A nanobody against a Lar family restriction alleviation protein

Our starting design is a nanobody of 124 residues, and its target is a Lar family restriction alleviation protein from Lachnospiraceae.

Target sequence: MEKWLDNLKKISNGRKAGKCPFCNGVNTDYKCTIVVPESRLGYMNIWCNDCKKAFHVSRMQVPEDMKTDGEIPKDIKY

Starting nanobody: QVQLVESGGGLVQAGGSLRLSCAASRRIFGYLNMAWFRQAPGKEREFVAKISYNGGSTTYGDSVKGRFTISRDNAEYLVYLQMDSLKPEDTAVYYCAASWLFGTTTDEEFFAYWGQGTQVTVSS

Backbone model:
Amino acid sequence: MEKWLDNLKKISNGRKAGKCPFCNGVNTDYKCTIVVPESRLGYMNIWCNDCKKAFHVSRMQVPEDMKTDGEIPKDIKY
Amino acid sequence: QVQLVESGGGLVQAGGSLRLSCAASRRIFGYLNMAWFRQAPGKEREFVAKISYNGGSTTYGDSVKGRFTISRDNAEYLVYLQMDSLKPEDTAVYYCAASWLFGTTTDEEFFAYWGQGTQVTVSS
Repeated sequence: MEKWLDNLKKISNGRKAGKCPFCNGVNTDYKCTIVVPESRLGYMNIWCNDCKKAFHVSRMQVPEDMKTDGEIPKDIKY
Repeated sequence: QVQLVESGGGLVQAGGSLRLSCAASRRIFGYLNMAWFRQAPGKEREFVAKISYNGGSTTYGDSVKGRFTISRDNAEYLVYLQMDSLKPEDTAVYYCAASWLFGTTTDEEFFAYWGQGTQVTVSS
């Protein structure tokens, strides 16, 4: 959990996931999922494609310019 | 999991003051917007005050503006609600709540973490 905090701030400021806090690689990504379209209530997952570590952000308001397309890998671990 | 624990509630005379505190259990506190909500018997929970994760912005419900002040201490993982000029209408259970830094809304559905609440009773 706490290792991903800087990545959350990078996504908040620049819409990029940044370096993986575990393996220091750049092969990271994020995706938001909107559950309630009217309010944009949803969640976000962030992960590393190399080491498969991940983080989940629940009950967030999804900003209009955040990434909502693509698929979350099935093999990531939280 | 973030745990939020409120304290400082009690019985107070109208016109008096109380200071509520909310302690967070983890370092992620600095990445959370913090808020107070309250619920009086038979009423829906209502927004009281919010302070941004970095302390740069505060928002107050109309009924408490000018009487309540929210503040935070990120080094100690604490948020405070200073309540002055208390009225019987302020009687409620007060809840500390937290939302992620991605939004600015005061709608309770966006708050991921909640305390158990502390009772404030204002007698006339």

The nanobody sits with CDR1 against the target's N-terminus and the helix that follows, while CDR3 reaches across that helix, the neighbouring strands and the loop around target Gln61. Numbering is sequential along each chain and follows no antibody scheme. All the structures and outcomes here come from computational predictions assessed at the interface, and nothing is measured. Each trial modifies the best design so far and is compared with it.

1. We begin in CDR3 with Phe102→Ile. The phenylalanine nestles among target Leu8, Ile11, Ser12, Met44, Met60, Pro63 and Met66. The variant ranks worse, and the prediction finds no reliable placement for it. A smaller, branched side chain probably cannot fill this largely hydrophobic pocket as the ring does.

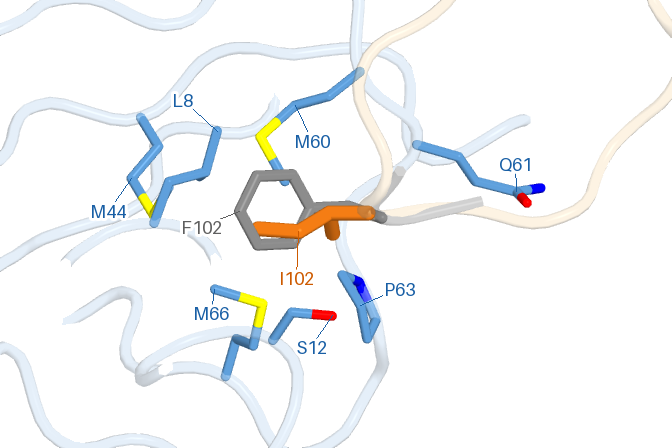
Phe102→Ile near target Leu8, Met44, Met60 and Met66, with the old side chain gray, the new one orange and target residues blue. Throughout, dashed lines are the polar contacts of just the one model drawn; the text follows the consensus of the predictions, so the two can differ.

2. Next is Arg27→Val in CDR1, where the arginine only grazes target Glu2 and Leu5. The ranking hardly moves, so arginine stays. Valine rests against Glu2, but this position seems to contribute little.

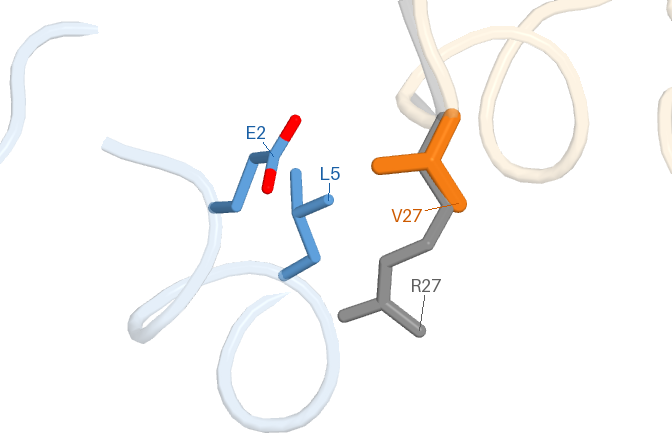
Arg27→Val beside target Glu2 and Leu5.

3. Trp100→Tyr changes a CDR3 ring that lies on target Leu8, Phe55 and Val57. This is a poorer predicted binder. Tyrosine keeps Leu8 and Val57 but misses Phe55, and the nanobody's Phe102 loses target Pro63. The larger indole appears better able to span the patch between helix and strand.

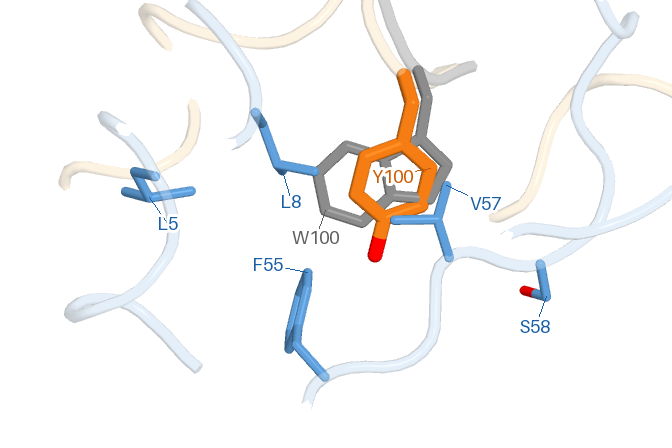
Trp100→Tyr with target Leu8, Phe55 and Val57.

4. Phe102→Leu returns to the ring in the target's methionine-lined pocket. The design ranks far worse, with no dependable docked arrangement. Leucine is hydrophobic too, so the pocket likely needs the size and flat shape of an aromatic ring.

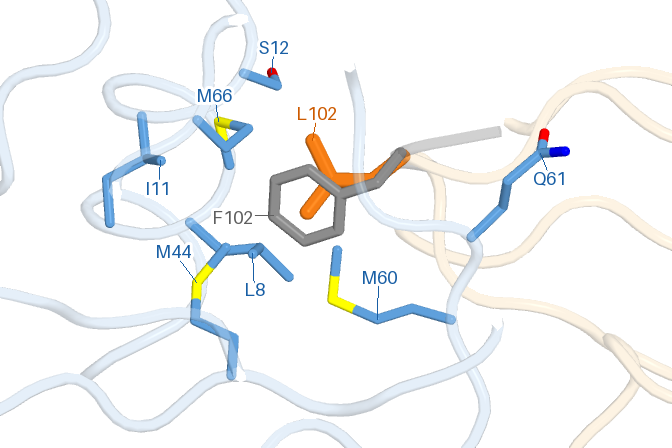
Phe102→Leu among target Leu8, Ile11, Met44, Met60 and Met66.

5. Now we pair Leu101→Ile with Gly103→Lys in CDR3. The leucine touches target Ser12, and the glycine just brushes target Gln61. Together they rank worse. Ile101 adds target Lys9, and Lys103 leans on Gln61, which the nanobody's Thr105 no longer packs against. Lysine may displace its neighbour, but we cannot separate the two substitutions.

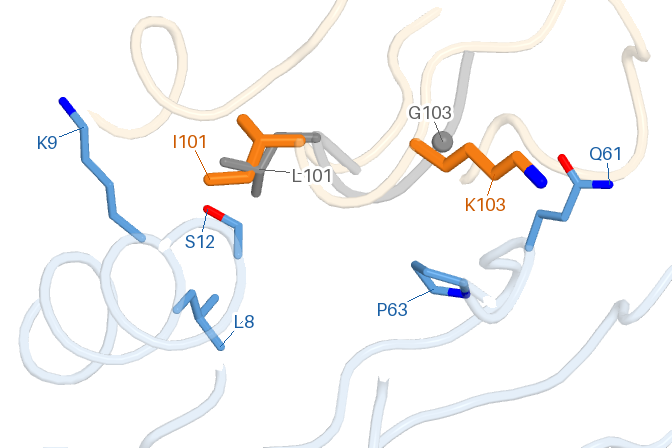
Leu101→Ile and Gly103→Lys near target Lys9, Ser12 and Gln61.

6. Tyr31→Val replaces a CDR1 residue that lies against target Leu5 and Lys9 and hydrogen bonds to Asp6. The result ranks better and becomes the best design so far. Valine gives up the hydrogen bond but keeps both packing partners. Meanwhile, the nanobody's Arg27 and Ile28 settle against target Glu2, and its Leu101 reaches target Leu8. A compact side chain may let the loops sit closer to the helix.

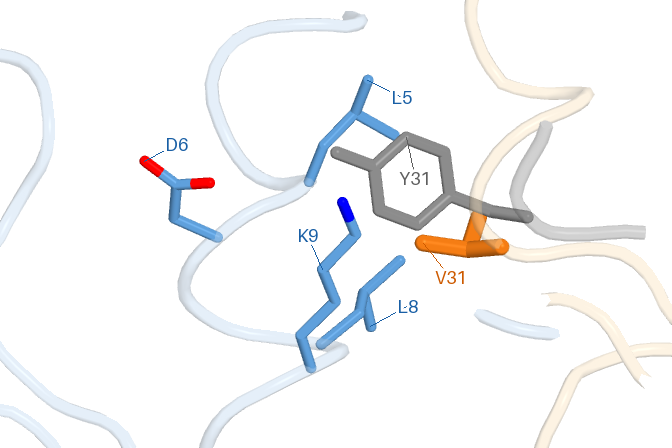
Tyr31→Val beside target Leu5, Asp6, Leu8 and Lys9.

7. With Val31 in place, we try Trp100→Lys. Here the tryptophan covers target Leu8, Phe55 and Val57 and hydrogen bonds to the backbone of Ser58. Predicted binding is far poorer, and no convincing complex emerges. Lysine presumably loses the broad ring surface while bringing a charge onto a nonpolar patch.

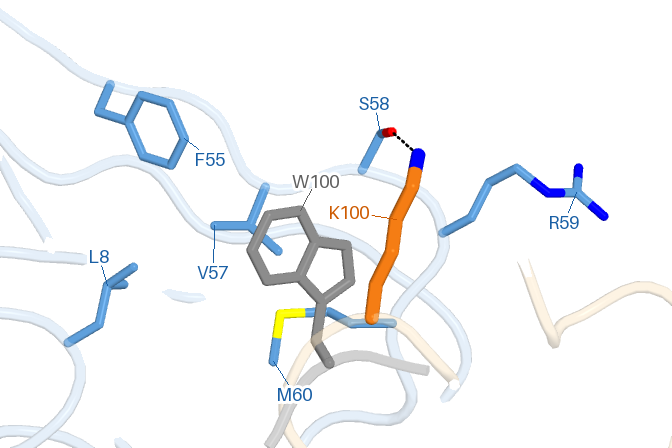
Trp100→Lys with target Leu8, Phe55, Val57 and Ser58.

8. Val31→Ile comes with Tyr53→Ala in CDR2. The valine meets target Leu5 and Lys9, while the tyrosine skims target Asn13. This pair ranks worse. Ile31 adds target Leu8, Ala53 makes no lasting contact, and the nanobody's Leu101 loses target Leu8 and Lys9. Isoleucine may crowd Leu101, though removing the tyrosine could also be responsible.

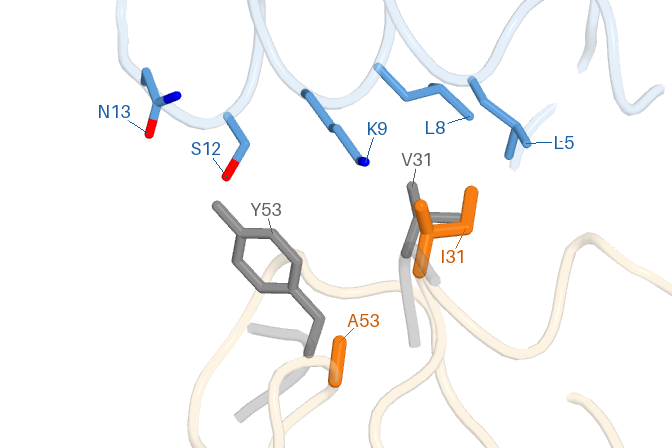
Val31→Ile and Tyr53→Ala near target Leu5, Leu8, Lys9 and Asn13.

9. Ile28→Arg alters a CDR1 residue resting on target Glu2 and Leu5. It makes a far poorer predicted binder, whose position on the target is uncertain. Despite the nearby glutamate, a positive charge seems ill suited to the nonpolar surface around Leu5.

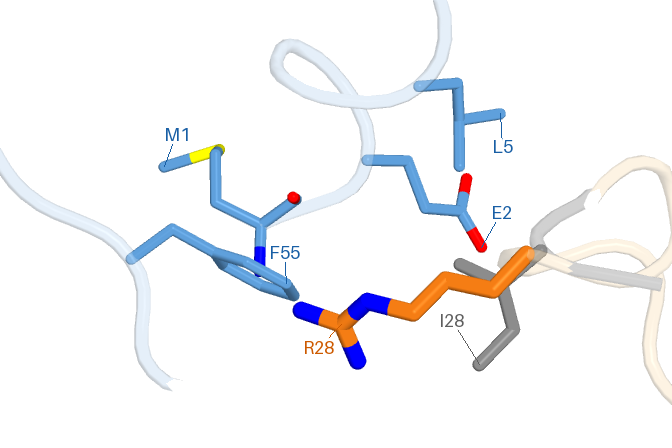
Ile28→Arg, laid onto the earlier design's pose, with target Met1, Glu2, Leu5 and Phe55.

10. Phe110→Tyr adds a hydroxyl to the CDR3 ring that contacts target Ser39, Leu41, Met60 and Gln61. The two designs rank about level, and we keep phenylalanine. Tyrosine preserves most of the packing and hydrogen bonds to the backbone of Ser39, but the nanobody's Glu109 loses its own bond to that serine. The changes may simply cancel.

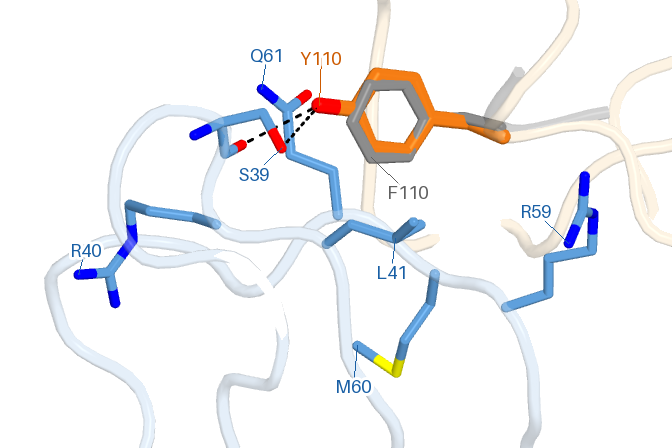
Phe110→Tyr with target Ser39, Leu41, Met60 and Gln61.

11. We combine Ile28→Trp with Leu101→Glu. The isoleucine touches target Glu2 and Leu5, and the leucine now lies along target Leu8, Lys9 and Ser12. The combination ranks far worse. Trp28 reaches target Met1, Leu5 and Phe55, but Glu101 scarcely meets the helix, and the nanobody's Phe102 loses target Ile11 and Val57. A charge beside the hydrophobic core is a plausible cause, although neither substitution is tested alone.

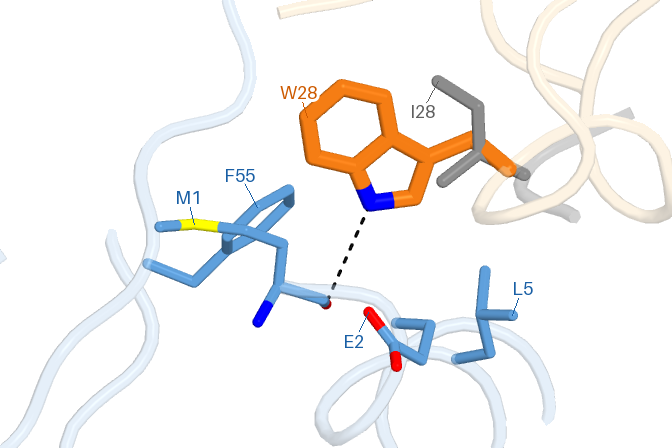
Ile28→Trp near target Met1, Glu2, Leu5 and Phe55.

12. Gly103→Thr adds a side chain where the nanobody has only glancing contact with target Gln61. This is a better predicted binder, and we carry it forward. Threonine packs against Gln61 and hydrogen bonds to its backbone, and the nanobody's Thr104 gains hydrogen bonds to the same glutamine. Some contacts elsewhere lapse, but a small polar residue appears to fasten CDR3 to this target loop.

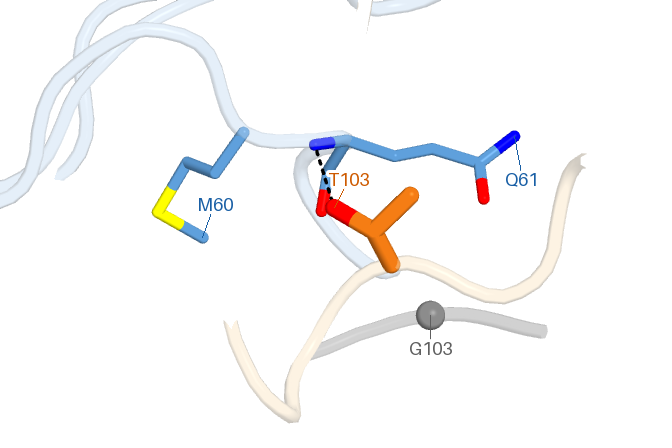
Gly103→Thr beside target Met60 and Gln61.

13. Phe110→Asp exchanges the ring lying on target Ser39, Leu41, Met60 and Gln61 for a short acid. The variant ranks far worse. Aspartate makes only faint contact with target Leu41 and Arg59. That arginine seemingly offers little compensation for uncovering the leucine and methionine.

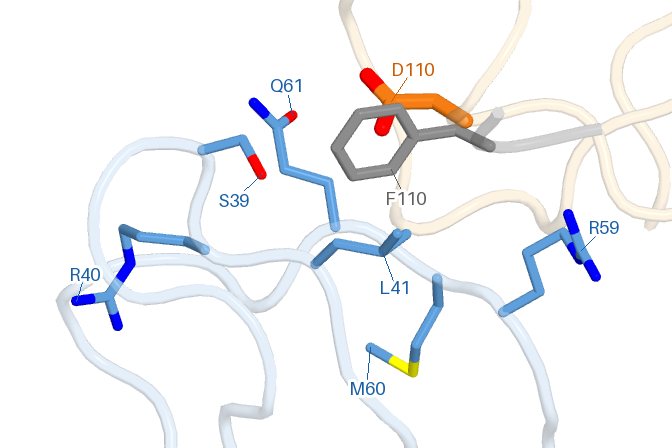
Phe110→Asp with target Ser39, Leu41, Arg59 and Met60.

14. Ile28→Tyr is paired with Thr105→Ser. In the current model the isoleucine touches target Met1 and Leu5, while the threonine packs against target Gln61 and makes a backbone hydrogen bond to it. The pair ranks better, and both substitutions are kept. Tyr28 spreads over target Glu2, Trp4, Leu5, Leu8 and Phe55, with hydrogen bonds to Glu2 and the backbone of Trp4. Ser105 retains only the backbone bond. The tyrosine's wider reach is the likelier explanation, but this trial does not isolate it.

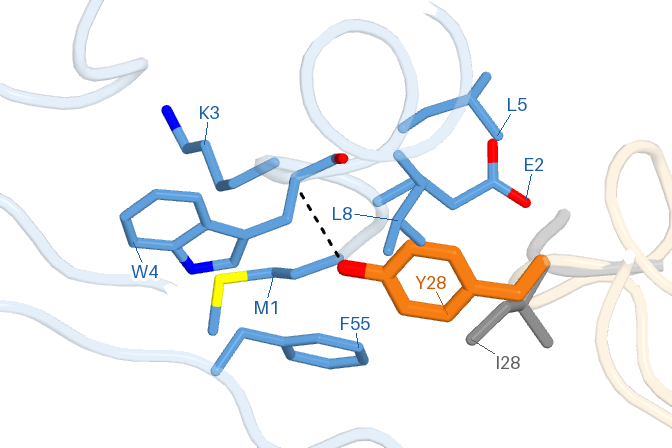
Ile28→Tyr among target Glu2, Trp4, Leu5, Leu8 and Phe55.

15. Ser105→Leu enlarges a residue that holds target Gln61 through a backbone hydrogen bond. Predicted binding is essentially unchanged, so serine remains. Leucine keeps the bond and adds packing on Gln61, suggesting that the main chain matters more here than the side chain.

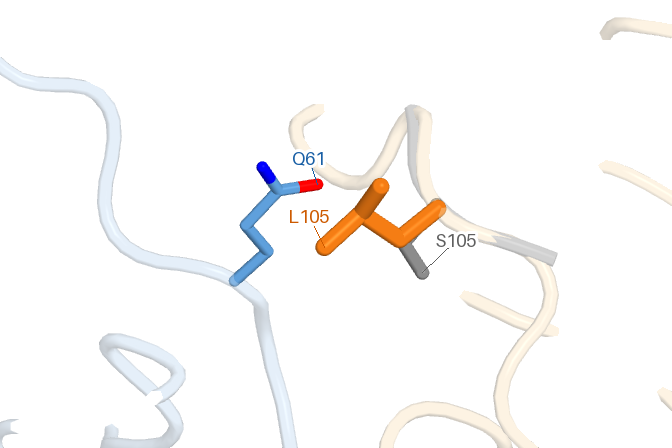
Ser105→Leu beside target Gln61.

16. Ala112→Val changes a CDR3 residue at the fringe of target Ser58 and Arg59. It ranks much the same and is not adopted. Valine leans on Arg59, while the nanobody's Tyr28 loses target Leu8 and its bond to target Trp4. Extra contact at this edge seems to buy little.

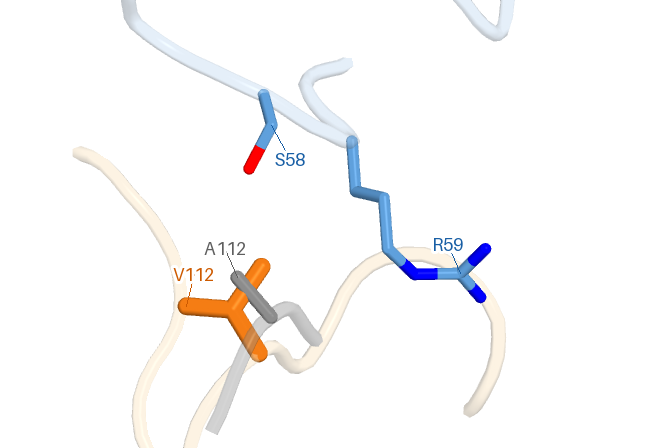
Ala112→Val near target Ser58 and Arg59.

17. Phe102→Val and Phe110→His alter the ring in the target's methionine-lined pocket and the ring over target Leu41 and Met60. The outcome is a poorer predicted binder. Val102 loses target Leu8, Ile11, Met44 and Val57, while His110 bonds to the backbone of target Ser39 but loses Met60. An underfilled pocket fits the earlier trials at 102, though histidine may share the cost.

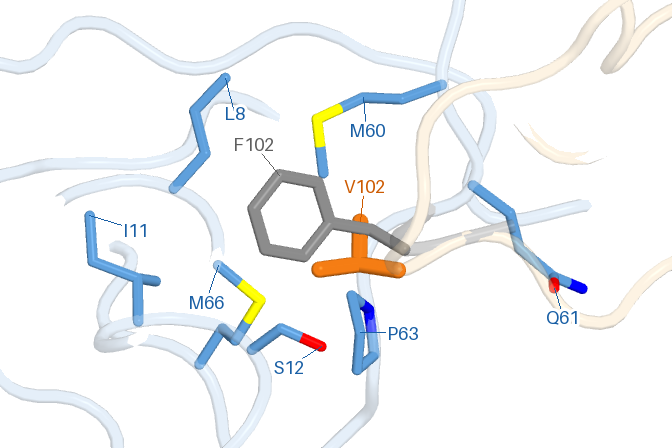
Phe102→Val among target Leu8, Ile11, Met60, Pro63 and Met66.

18. Ala112→Glu puts an acid where the alanine lightly touches target Ser58 and Arg59. The ranking shows no real difference, and alanine stays. Glutamate hydrogen bonds to Ser58 and rests on Arg59 without a salt bridge, while the nanobody's Tyr28 loses some contacts. Again, this edge appears tolerant.

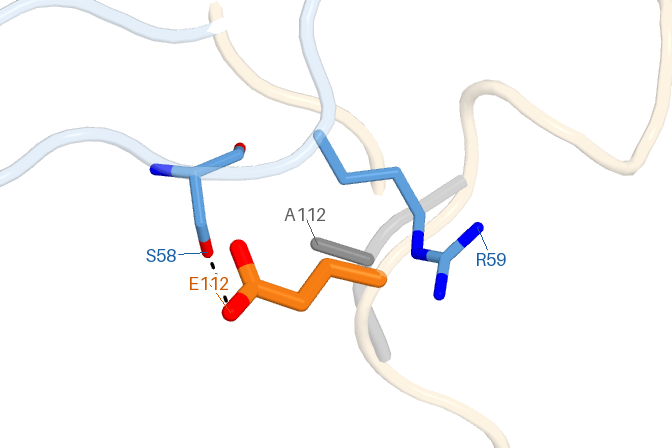
Ala112→Glu near target Ser58 and Arg59.

The best design overall comes from trial 14 and carries Ile28→Tyr, Tyr31→Val, Gly103→Thr and Thr105→Ser. It ranks far better than the start, and its interface is predicted with confidence.

Final nanobody: QVQLVESGGGLVQAGGSLRLSCAASRRYFGVLNMAWFRQAPGKEREFVAKISYNGGSTTYGDSVKGRFTISRDNAEYLVYLQMDSLKPEDTAVYYCAASWLFTTSTDEEFFAYWGQGTQVTVSS

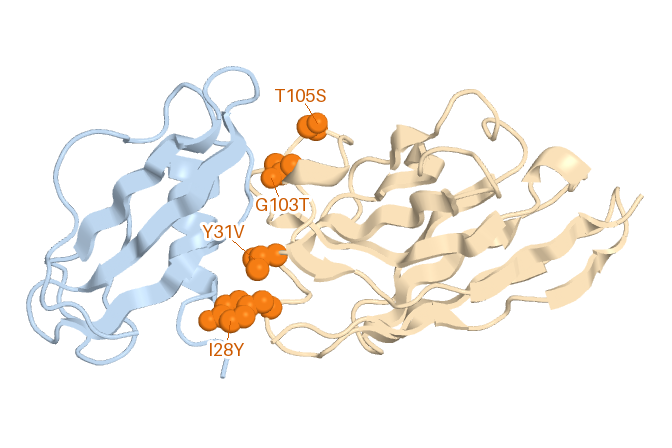
The final complex, with the target pale blue, the nanobody pale orange and side chains that differ from the start as orange spheres.

So what does this target want? The predictions favor an aromatic core in CDR3: Phe102 in the pocket between the target's helix and methionines, Trp100 across target Leu8, Phe55 and Val57, and phenylalanine or tyrosine at 110 over target Leu41 and Met60. Around that core, they favor a compact valine at 31 against the helix and threonine at 103 to hydrogen bond with target Gln61. Tyr28, though tested only alongside Ser105, appears to suit the target's N-terminal region. Leu101 is best left in place, and the nanobody's Glu109 contacts target Ser39, Leu41 and Arg59 but is never varied. Positions 27, 105 and 112 tolerate the substitutions tried. The predictions argue against smaller side chains at 100 and 102, and against charges on the hydrophobic contacts at 28, 100, 110 and possibly 101.